# Substitutions in a minibinder for a Vibrionaceae protein

The target is a phage tail assembly chaperone-like domain-containing protein from Vibrionaceae.

Target sequence: MMEQNFNYGRPESEIIRDIEWESIRTQRDARLKATDFVIIQSQETGQIIPEKWKIYRQSLRDIPQTYDNPDDIVWPTKPTI

Starting binder sequence: DDLFDELERIIRRLPPGEKKRRAEKYLRIIKIFDKLIRTVAEIIEEFGGEDEELKERLKALIEEEEAMIKEAIEEIKQ

Predicted starting complex, target first:
């Protein structure tokens, strides 16, 4: 994914930003995957997904749109069961 | 990792000049990537440590870092 950043003479700050966002997206995906059980349980039982889980998952998905600078990211707190 | 240490040793031995400055730029980028890889590893272990897809993504990041280090070493040798 990032191999071409060195070969095209891109500014150091641009290369670093791309690496930081790839890291952020991977961390977000790990957090989302940890909540997939809530979605599966809702599908199997027919029960409504609690609002706290919907808010949490949406906050995670919105991180790339909410923050311009990865250093400013405040990760939402995972709900308790 | 052995490749990371090798790169640092090679750069340290370079005489002052453009080659050394360029190599130090690559090293700064690689250091940032290494720190981010360690953070990703910690988060995967905390949240998704049993997930094979996440483990494969981590492995791919580590391999990319190794490729960057090898490329930097080859650039220095030229």
């Amino acid at each position: 994914m990032m191999e071409q950043n060195f070969n095209y003479g891109r500014p150091e700050s641009e290369i670093i930003r791309d690496i930081e966002w790839e890291s952020i997206r991977t961390q977000r995906d790990a957090r989302l995957k940890a909540t997939d059980f809530v979605i599966i349980q809702s599908q199997e039982t027919g029960q409504i997904i609690p609002e706290k889980w919907k808010i949490y998952r949406q906050s995670l998905r919105d991180i790339p749109q909410t923050y311009d600078n990865p250093d400013d990211i405040v990760w939402p707190t995972k709900p308790t069961i | 990792d052995d490749l990371f240490d090798e790169l640092e040793r090679i750069i340290r031995r370079l005489p002052p000049g453009e080659k050394k400055r360029r190599a130090e730029k690559y090293l700064r980028i690689i250091k940032i990537f290494d720190k981010l890889i360690r953070t990703v590893a910690e988060i995967i272990e905390e949240f998704g440590g049993e997930d094979e897809e996440l483990k494969e993504r981590l492995k791919a990041l580590i391999e990319e870092e190794e490729a960057m280090i090898k490329e930097a070493i080859e650039e220095i040798k030229q």

All structures and binding changes here are computational predictions, not measurements.

## Trial 1

Problem: Could Leu36Ile + Glu64Val boost the binder's predicted affinity for the target?

Solution: No, it is predicted to weaken binding, so the starting design remains the running best. Binder Leu36, on helix 2, rests against target Ile19 and Ser23, while Glu64, on helix 3, meets target Met2. The variant cannot be placed reliably, so its contacts offer no explanation.

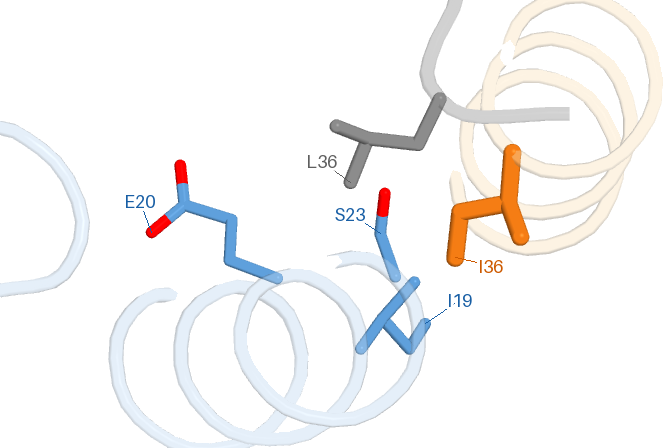
Binder Leu36Ile with target Ile19, Glu20 and Ser23, showing the old side chain in gray, the new one in orange and target residues in blue. These views use one predicted model apiece and draw its polar contacts as dashes; a bond that most other predictions lack is treated as absent in the text.

## Trial 2

Problem: Relative to the running best, would Lys25Arg + Thr39Ala + Val40Gln be expected to raise or lower binding?

Solution: It is expected to lower it. Along binder helix 2, Lys25 lies against target Glu12, Thr39 meets target Gln27, and Val40 grazes target Thr26. How the variant docks is uncertain, and no single substitution can be blamed.

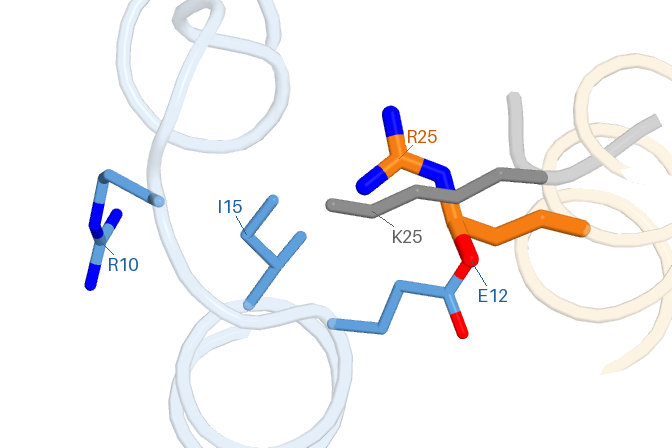
Binder Lys25Arg with target Arg10, Glu12 and Ile15.

## Trial 3

Problem: Quick check on Ile43Leu + Arg57Glu: gain, loss, or wash?

Solution: A predicted loss. Binder Ile43 sits against target Gln27, and Arg57, on helix 3, hydrogen-bonds to target Thr26. Glutamate is shorter than arginine and oppositely charged, so it may forfeit that bond, but there is no dependable model of the new complex to confirm this.

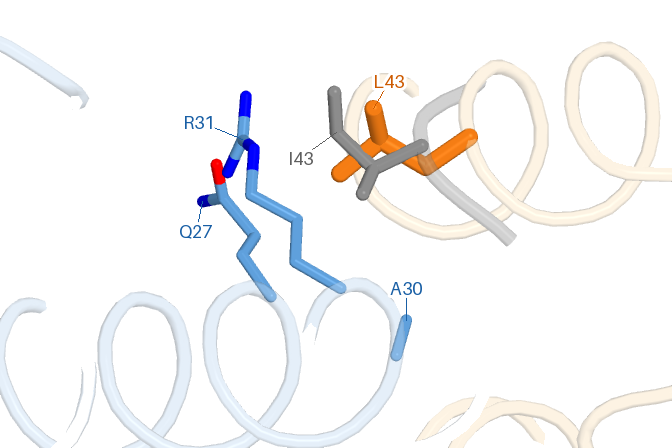
Binder Ile43Leu, laid onto the earlier design's pose, with target Gln27, Ala30 and Arg31.

## Trial 4

Problem: Would Lys25His + Asp51Tyr be preferred over the running best for engaging the target?

Solution: No, the running best is predicted to bind far better. Binder Lys25 contacts target Glu12, and the binder's loop residue Asp51 brushes target Lys33. Both substitutions remove a charge near an opposite one, which may matter, although the variant's placement is unresolved.

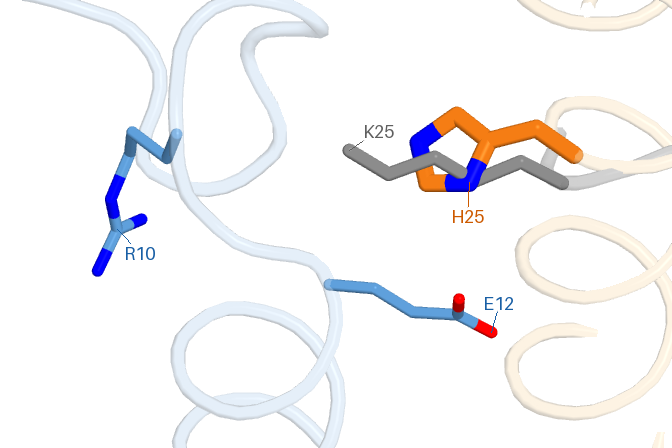
Binder Lys25His with target Arg10 and Glu12.

## Trial 5

Problem: Would ordering Lys25Glu give me a better binder than I have now?

Solution: No, a worse one is predicted. Binder Glu25 still lies against target Glu12, but now brings two negative charges together, and the binder shifts. Repulsion is a plausible cause. Charge may not be everything here, since Arg25 also belongs to a losing variant, albeit with other substitutions.

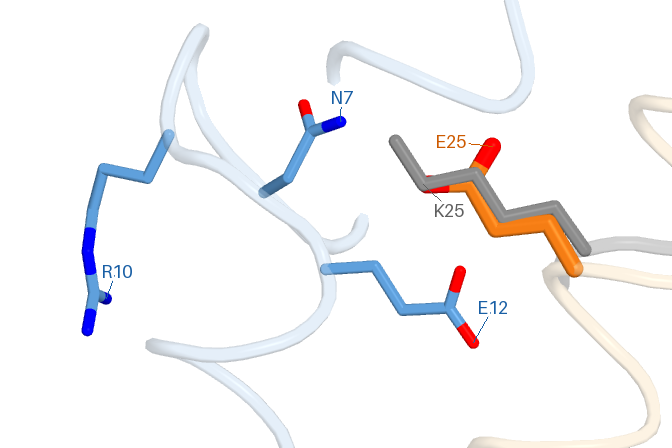
Binder Lys25Glu with target Asn7, Arg10 and Glu12.

## Trial 6

Problem: Could Tyr26Arg + Thr39Gln strengthen predicted binding to the target?

Solution: Yes, it is predicted to boost binding greatly, and it becomes the running best. On binder helix 2, Tyr26 leans on target Phe6, whereas Arg26 reaches target Tyr8. Binder Ile29 also moves from Phe6 to Tyr8, Lys25 hydrogen-bonds to the Tyr8 backbone, and binder Glu64 picks up Phe6. Binder Gln39 only skims target Gln27, where Thr39 sits snugly. The fuller grip on the target's loop may explain the gain, though neither substitution is tested alone.

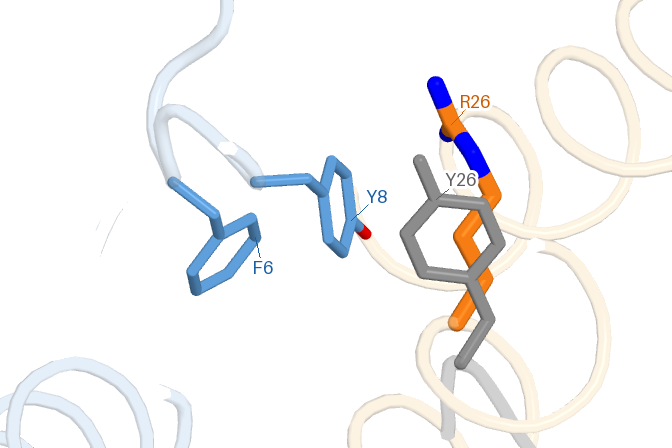
Binder Tyr26Arg with target Phe6 and Tyr8.

## Trial 7

Problem: Would Leu61Tyr be expected to raise or lower binding relative to the running best?

Solution: It is expected to raise it, so the substitution is carried forward. Binder Leu61, on helix 3, has no lasting contact with the target. Tyr61 lies against target Glu22 and hydrogen-bonds to it and to target Thr26, suggesting that a longer, hydroxyl-tipped side chain suits this polar patch. Nearby packing rearranges, and binder Gln39 gains a hydrogen bond to target Ser23.

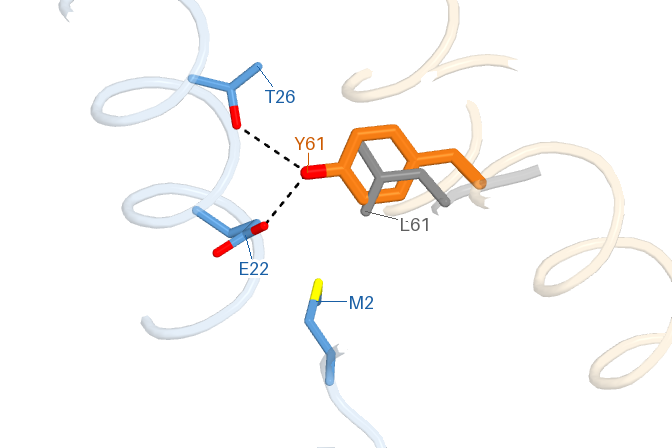
Binder Leu61Tyr with target Met2, Glu22 and Thr26.

## Trial 8

Problem: Is Ile10Leu a gain, a loss, or a wash?

Solution: A predicted wash, and it is not kept. Binder position 10 is on helix 1, where neither side chain steadily touches the target, so the swap presumably has little to act on.

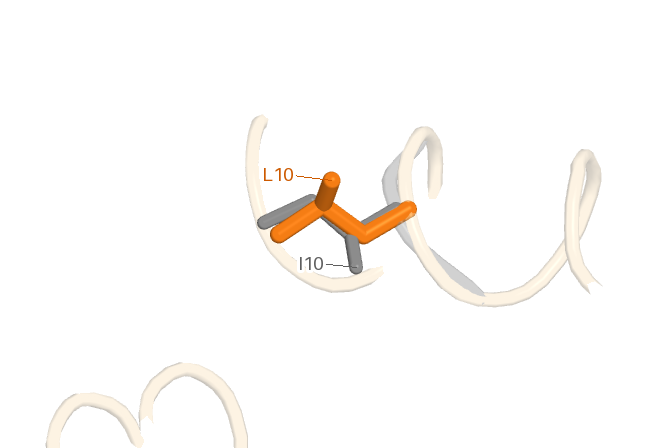
Binder Ile10Leu, with no target residue close enough to draw.

## Trial 9

Problem: Would the Phe33Tyr variant be preferred over the running best?

Solution: No, neither is predicted to bind better, so Phe33 stays. Either ring on binder helix 2 nestles against target Met2, Phe6 and Ile19, and the hydroxyl appears to add little. A salt bridge from binder Glu46 to target Arg31 disappears without evident cost.

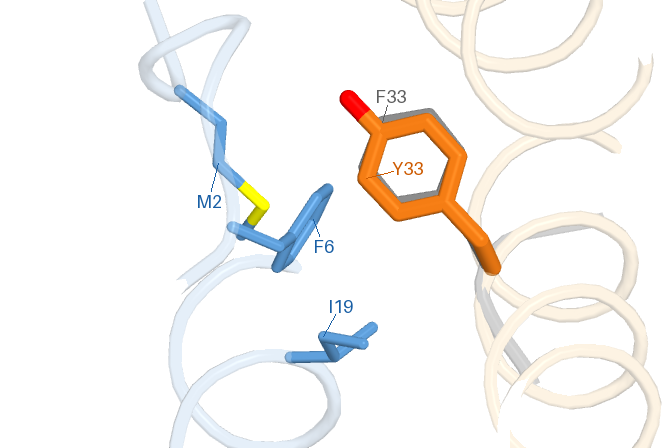
Binder Phe33Tyr with target Met2, Phe6 and Ile19.

## Trial 10

Problem: Would ordering Ile32Tyr + Asp51Phe + Met68Phe give me a better binder?

Solution: No, a worse one is expected. Binder Tyr32 keeps target Ile16 but trades target Ile19 for Glu20, while Phe68, like methionine, meets target Phe6. Binder Phe51 touches target Lys33 and Ala34 but cannot replace aspartate's salt bridge to Lys33, and binder Glu53 loses its bridge to that lysine too. The lost charge pairing may outweigh any benefit from the rings.

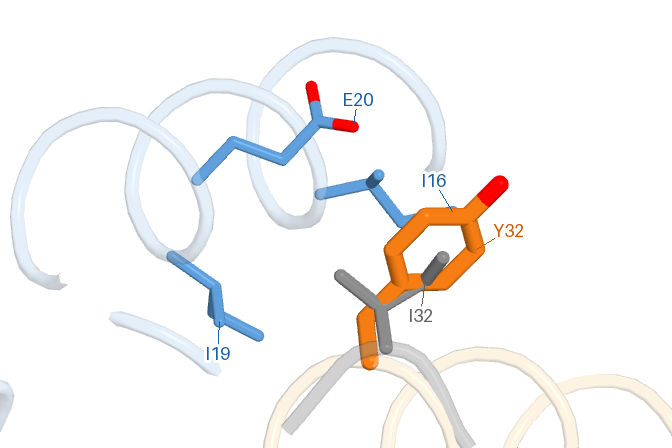
Binder Ile32Tyr with target Ile16, Ile19 and Glu20.

## Trial 11

Problem: Could Ile32Val boost the modelled affinity for the target?

Solution: No, binding is predicted to stay level, and Ile32 is retained. The smaller valine on binder helix 2 still reaches target Ile16 and Ile19, apparently preserving enough hydrophobic contact. Binder Arg57 loses a salt bridge to target Glu22 with no clear penalty.

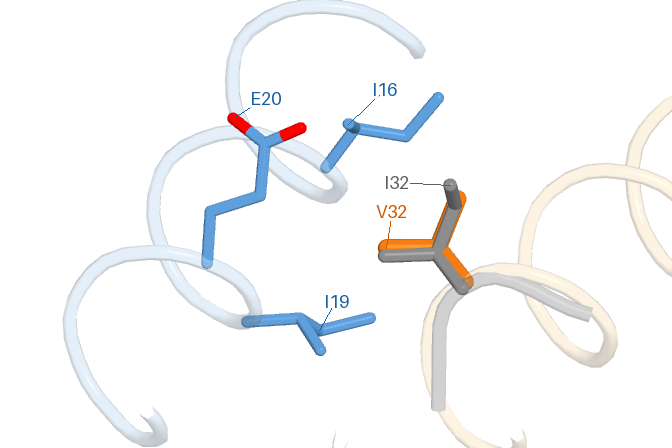
Binder Ile32Val with target Ile16, Ile19 and Glu20.

## Trial 12

Problem: Relative to the running best, would Phe33Tyr + Leu36Gln + Ile43Thr be expected to raise or lower binding?

Solution: It is predicted to raise it, and all three helix 2 substitutions are carried forward. Binder Gln36 keeps leucine's contacts with target Ile19 and Ser23, exchanges target Glu22 for Glu20, and hydrogen-bonds to Ser23. Binder Thr43 gives up target Ala30 and Arg31 but adds a hydrogen bond to target Gln27. Binder Tyr33 holds target Phe6 and Ile19 while leaving Met2.

Since Phe33Tyr alone is neutral, the gain plausibly comes from matching polar side chains to polar partners at binder positions 36 and 43, whose effects cannot be separated.

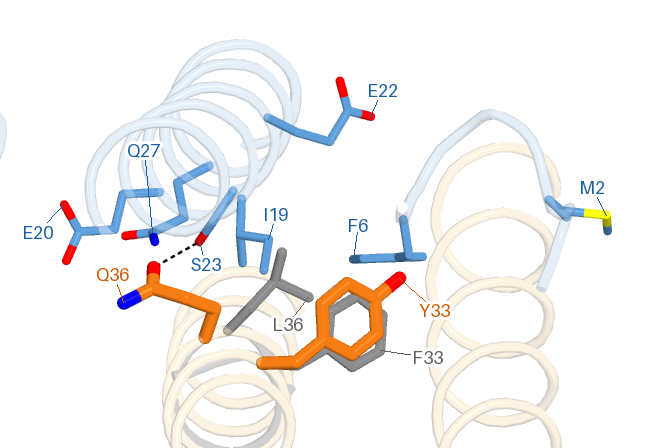
Binder Leu36Gln and Phe33Tyr with target Met2, Phe6, Ile19, Glu20, Glu22, Ser23 and Gln27.

## Trial 13

Problem: Quick check on Val40Ile + Gly48Ala + Glu52Arg: gain, loss, or wash?

Solution: A large predicted loss. Binder Val40 fits against target Ser23 and Thr26, whereas Ile40 meets Thr26 and Gln27. Binder Ala48 loses glycine's faint touch on target Ala30, and position 52 has no steady partner either way. The binder shifts, and its Lys25 and Ile29 lose their hold on target Tyr8. Extra bulk at position 40 may be responsible, though it is not tested alone.

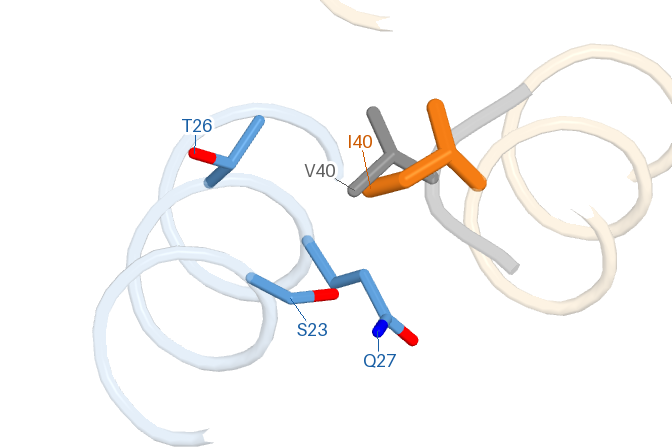
Binder Val40Ile with target Ser23, Thr26 and Gln27.

## Trial 14

Problem: Would Ile32Val be preferred now that the running best has changed?

Solution: No, neither version is expected to bind better, so Ile32 stays. Binder position 32 now rests only on target Ile16, which valine also reaches.

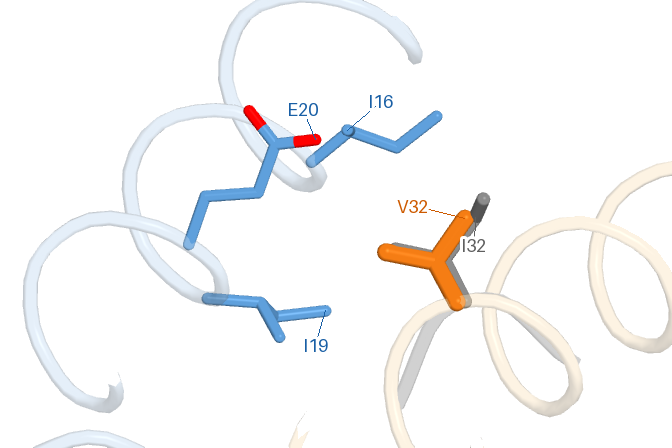
Binder Ile32Val with target Ile16, Ile19 and Glu20.

## Trial 15

Problem: Would ordering Arg57Ala + Glu71Asp improve on the binder I have now?

Solution: No, a worse binder is predicted. Binder Arg57 hydrogen-bonds to target Thr26 and forms a salt bridge with target Asp29, and alanine does neither. Binder Asp71 gains only a glancing contact with target Met1. The binder also shifts and loses contacts with target Tyr8, suggesting that Arg57 helps hold the whole interface in register.

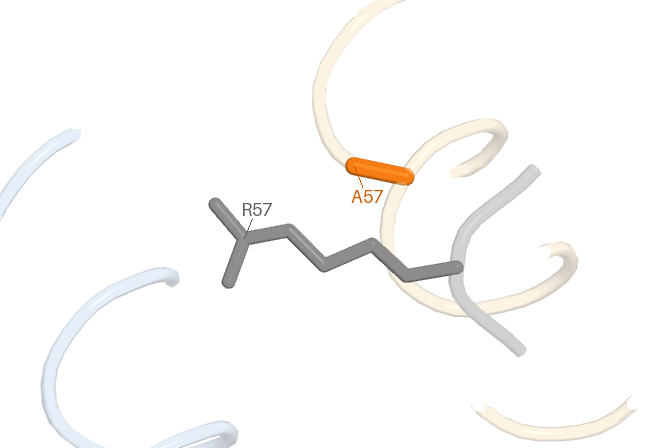
Binder Arg57Ala, with the old binder laid onto the new pose and no target residue close enough to draw.

## Trial 16

Problem: Could Ile29Leu + Ile32Val + Ala67Glu boost predicted binding?

Solution: No, it is predicted to weaken binding sharply. Binder Ile29 sits among target Tyr8, Glu12 and Ile15, but Leu29 meets target Ile16 instead. Binder Lys25 loses its hydrogen bonds to the target loop's backbone, and Arg26 leaves target Tyr8. Binder Val32 keeps its contact and is neutral alone, while position 67 makes no steady contact. Suspicion therefore falls on the altered branching at position 29, although Glu67 could act indirectly.

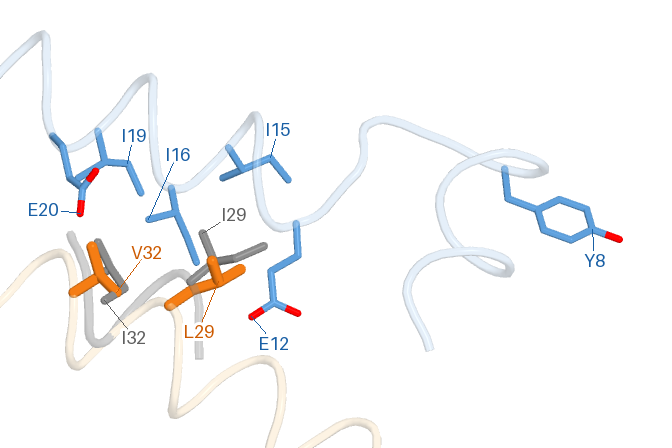
Binder Ile29Leu and Ile32Val with target Tyr8, Glu12, Ile15, Ile16, Ile19 and Glu20.

## The overall best design

The best design comes from trial 12 and carries Tyr26Arg + Phe33Tyr + Leu36Gln + Thr39Gln + Ile43Thr + Leu61Tyr. It is predicted to bind far better than the start, through a confidently modelled interface.

Final sequence: DDLFDELERIIRRLPPGEKKRRAEKRLRIIKIYDKQIRQVAETIEEFGGEDEELKERLKAYIEEEEAMIKEAIEEIKQ

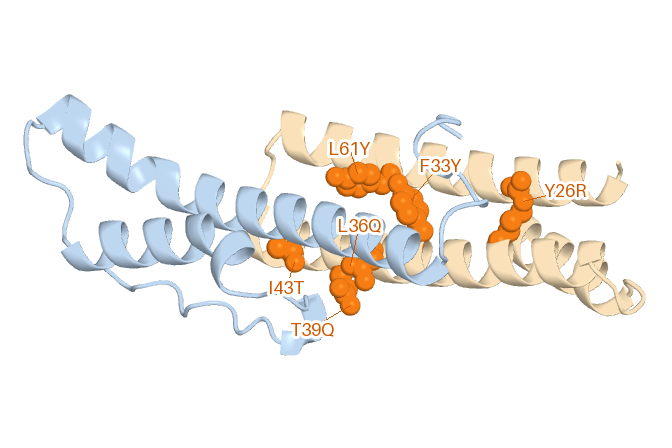
The final complex, with the target pale blue, the binder pale orange and side chains that differ from the start as orange spheres.

## What this target wants from a binder

The predictions favor a binder whose helices 2 and 3 hold the target's N-terminal loop and follow the adjoining helix. At the loop end, they favor binder Lys25 bonding to the backbone of target Tyr8 and Arg10, binder Arg26 and Ile29 against Tyr8, and binder Arg28 paired with target Glu12. The hydrophobic patch of target Phe6, Ile16 and Ile19 accepts isoleucine or valine at binder position 32, and phenylalanine or tyrosine at 33.

Farther along, the predictions favor hydrogen bonds: binder Gln36 to target Ser23, Thr43 to target Gln27, and Tyr61 to target Glu22 and Thr26. Only Tyr61 shows its benefit in isolation. Salt bridges complete the interface, from binder Arg57 to target Asp29 and from binder Asp51 and Glu53 to target Lys33.

The clearest thing to avoid is a negative charge at binder position 25. Combined substitutions also argue, less directly, against leucine at 29, larger side chains at 40, and removing the charges of Asp51 or Arg57. Several variants predicted to bind worse let go of target Tyr8, so that contact is worth checking even after a distant substitution.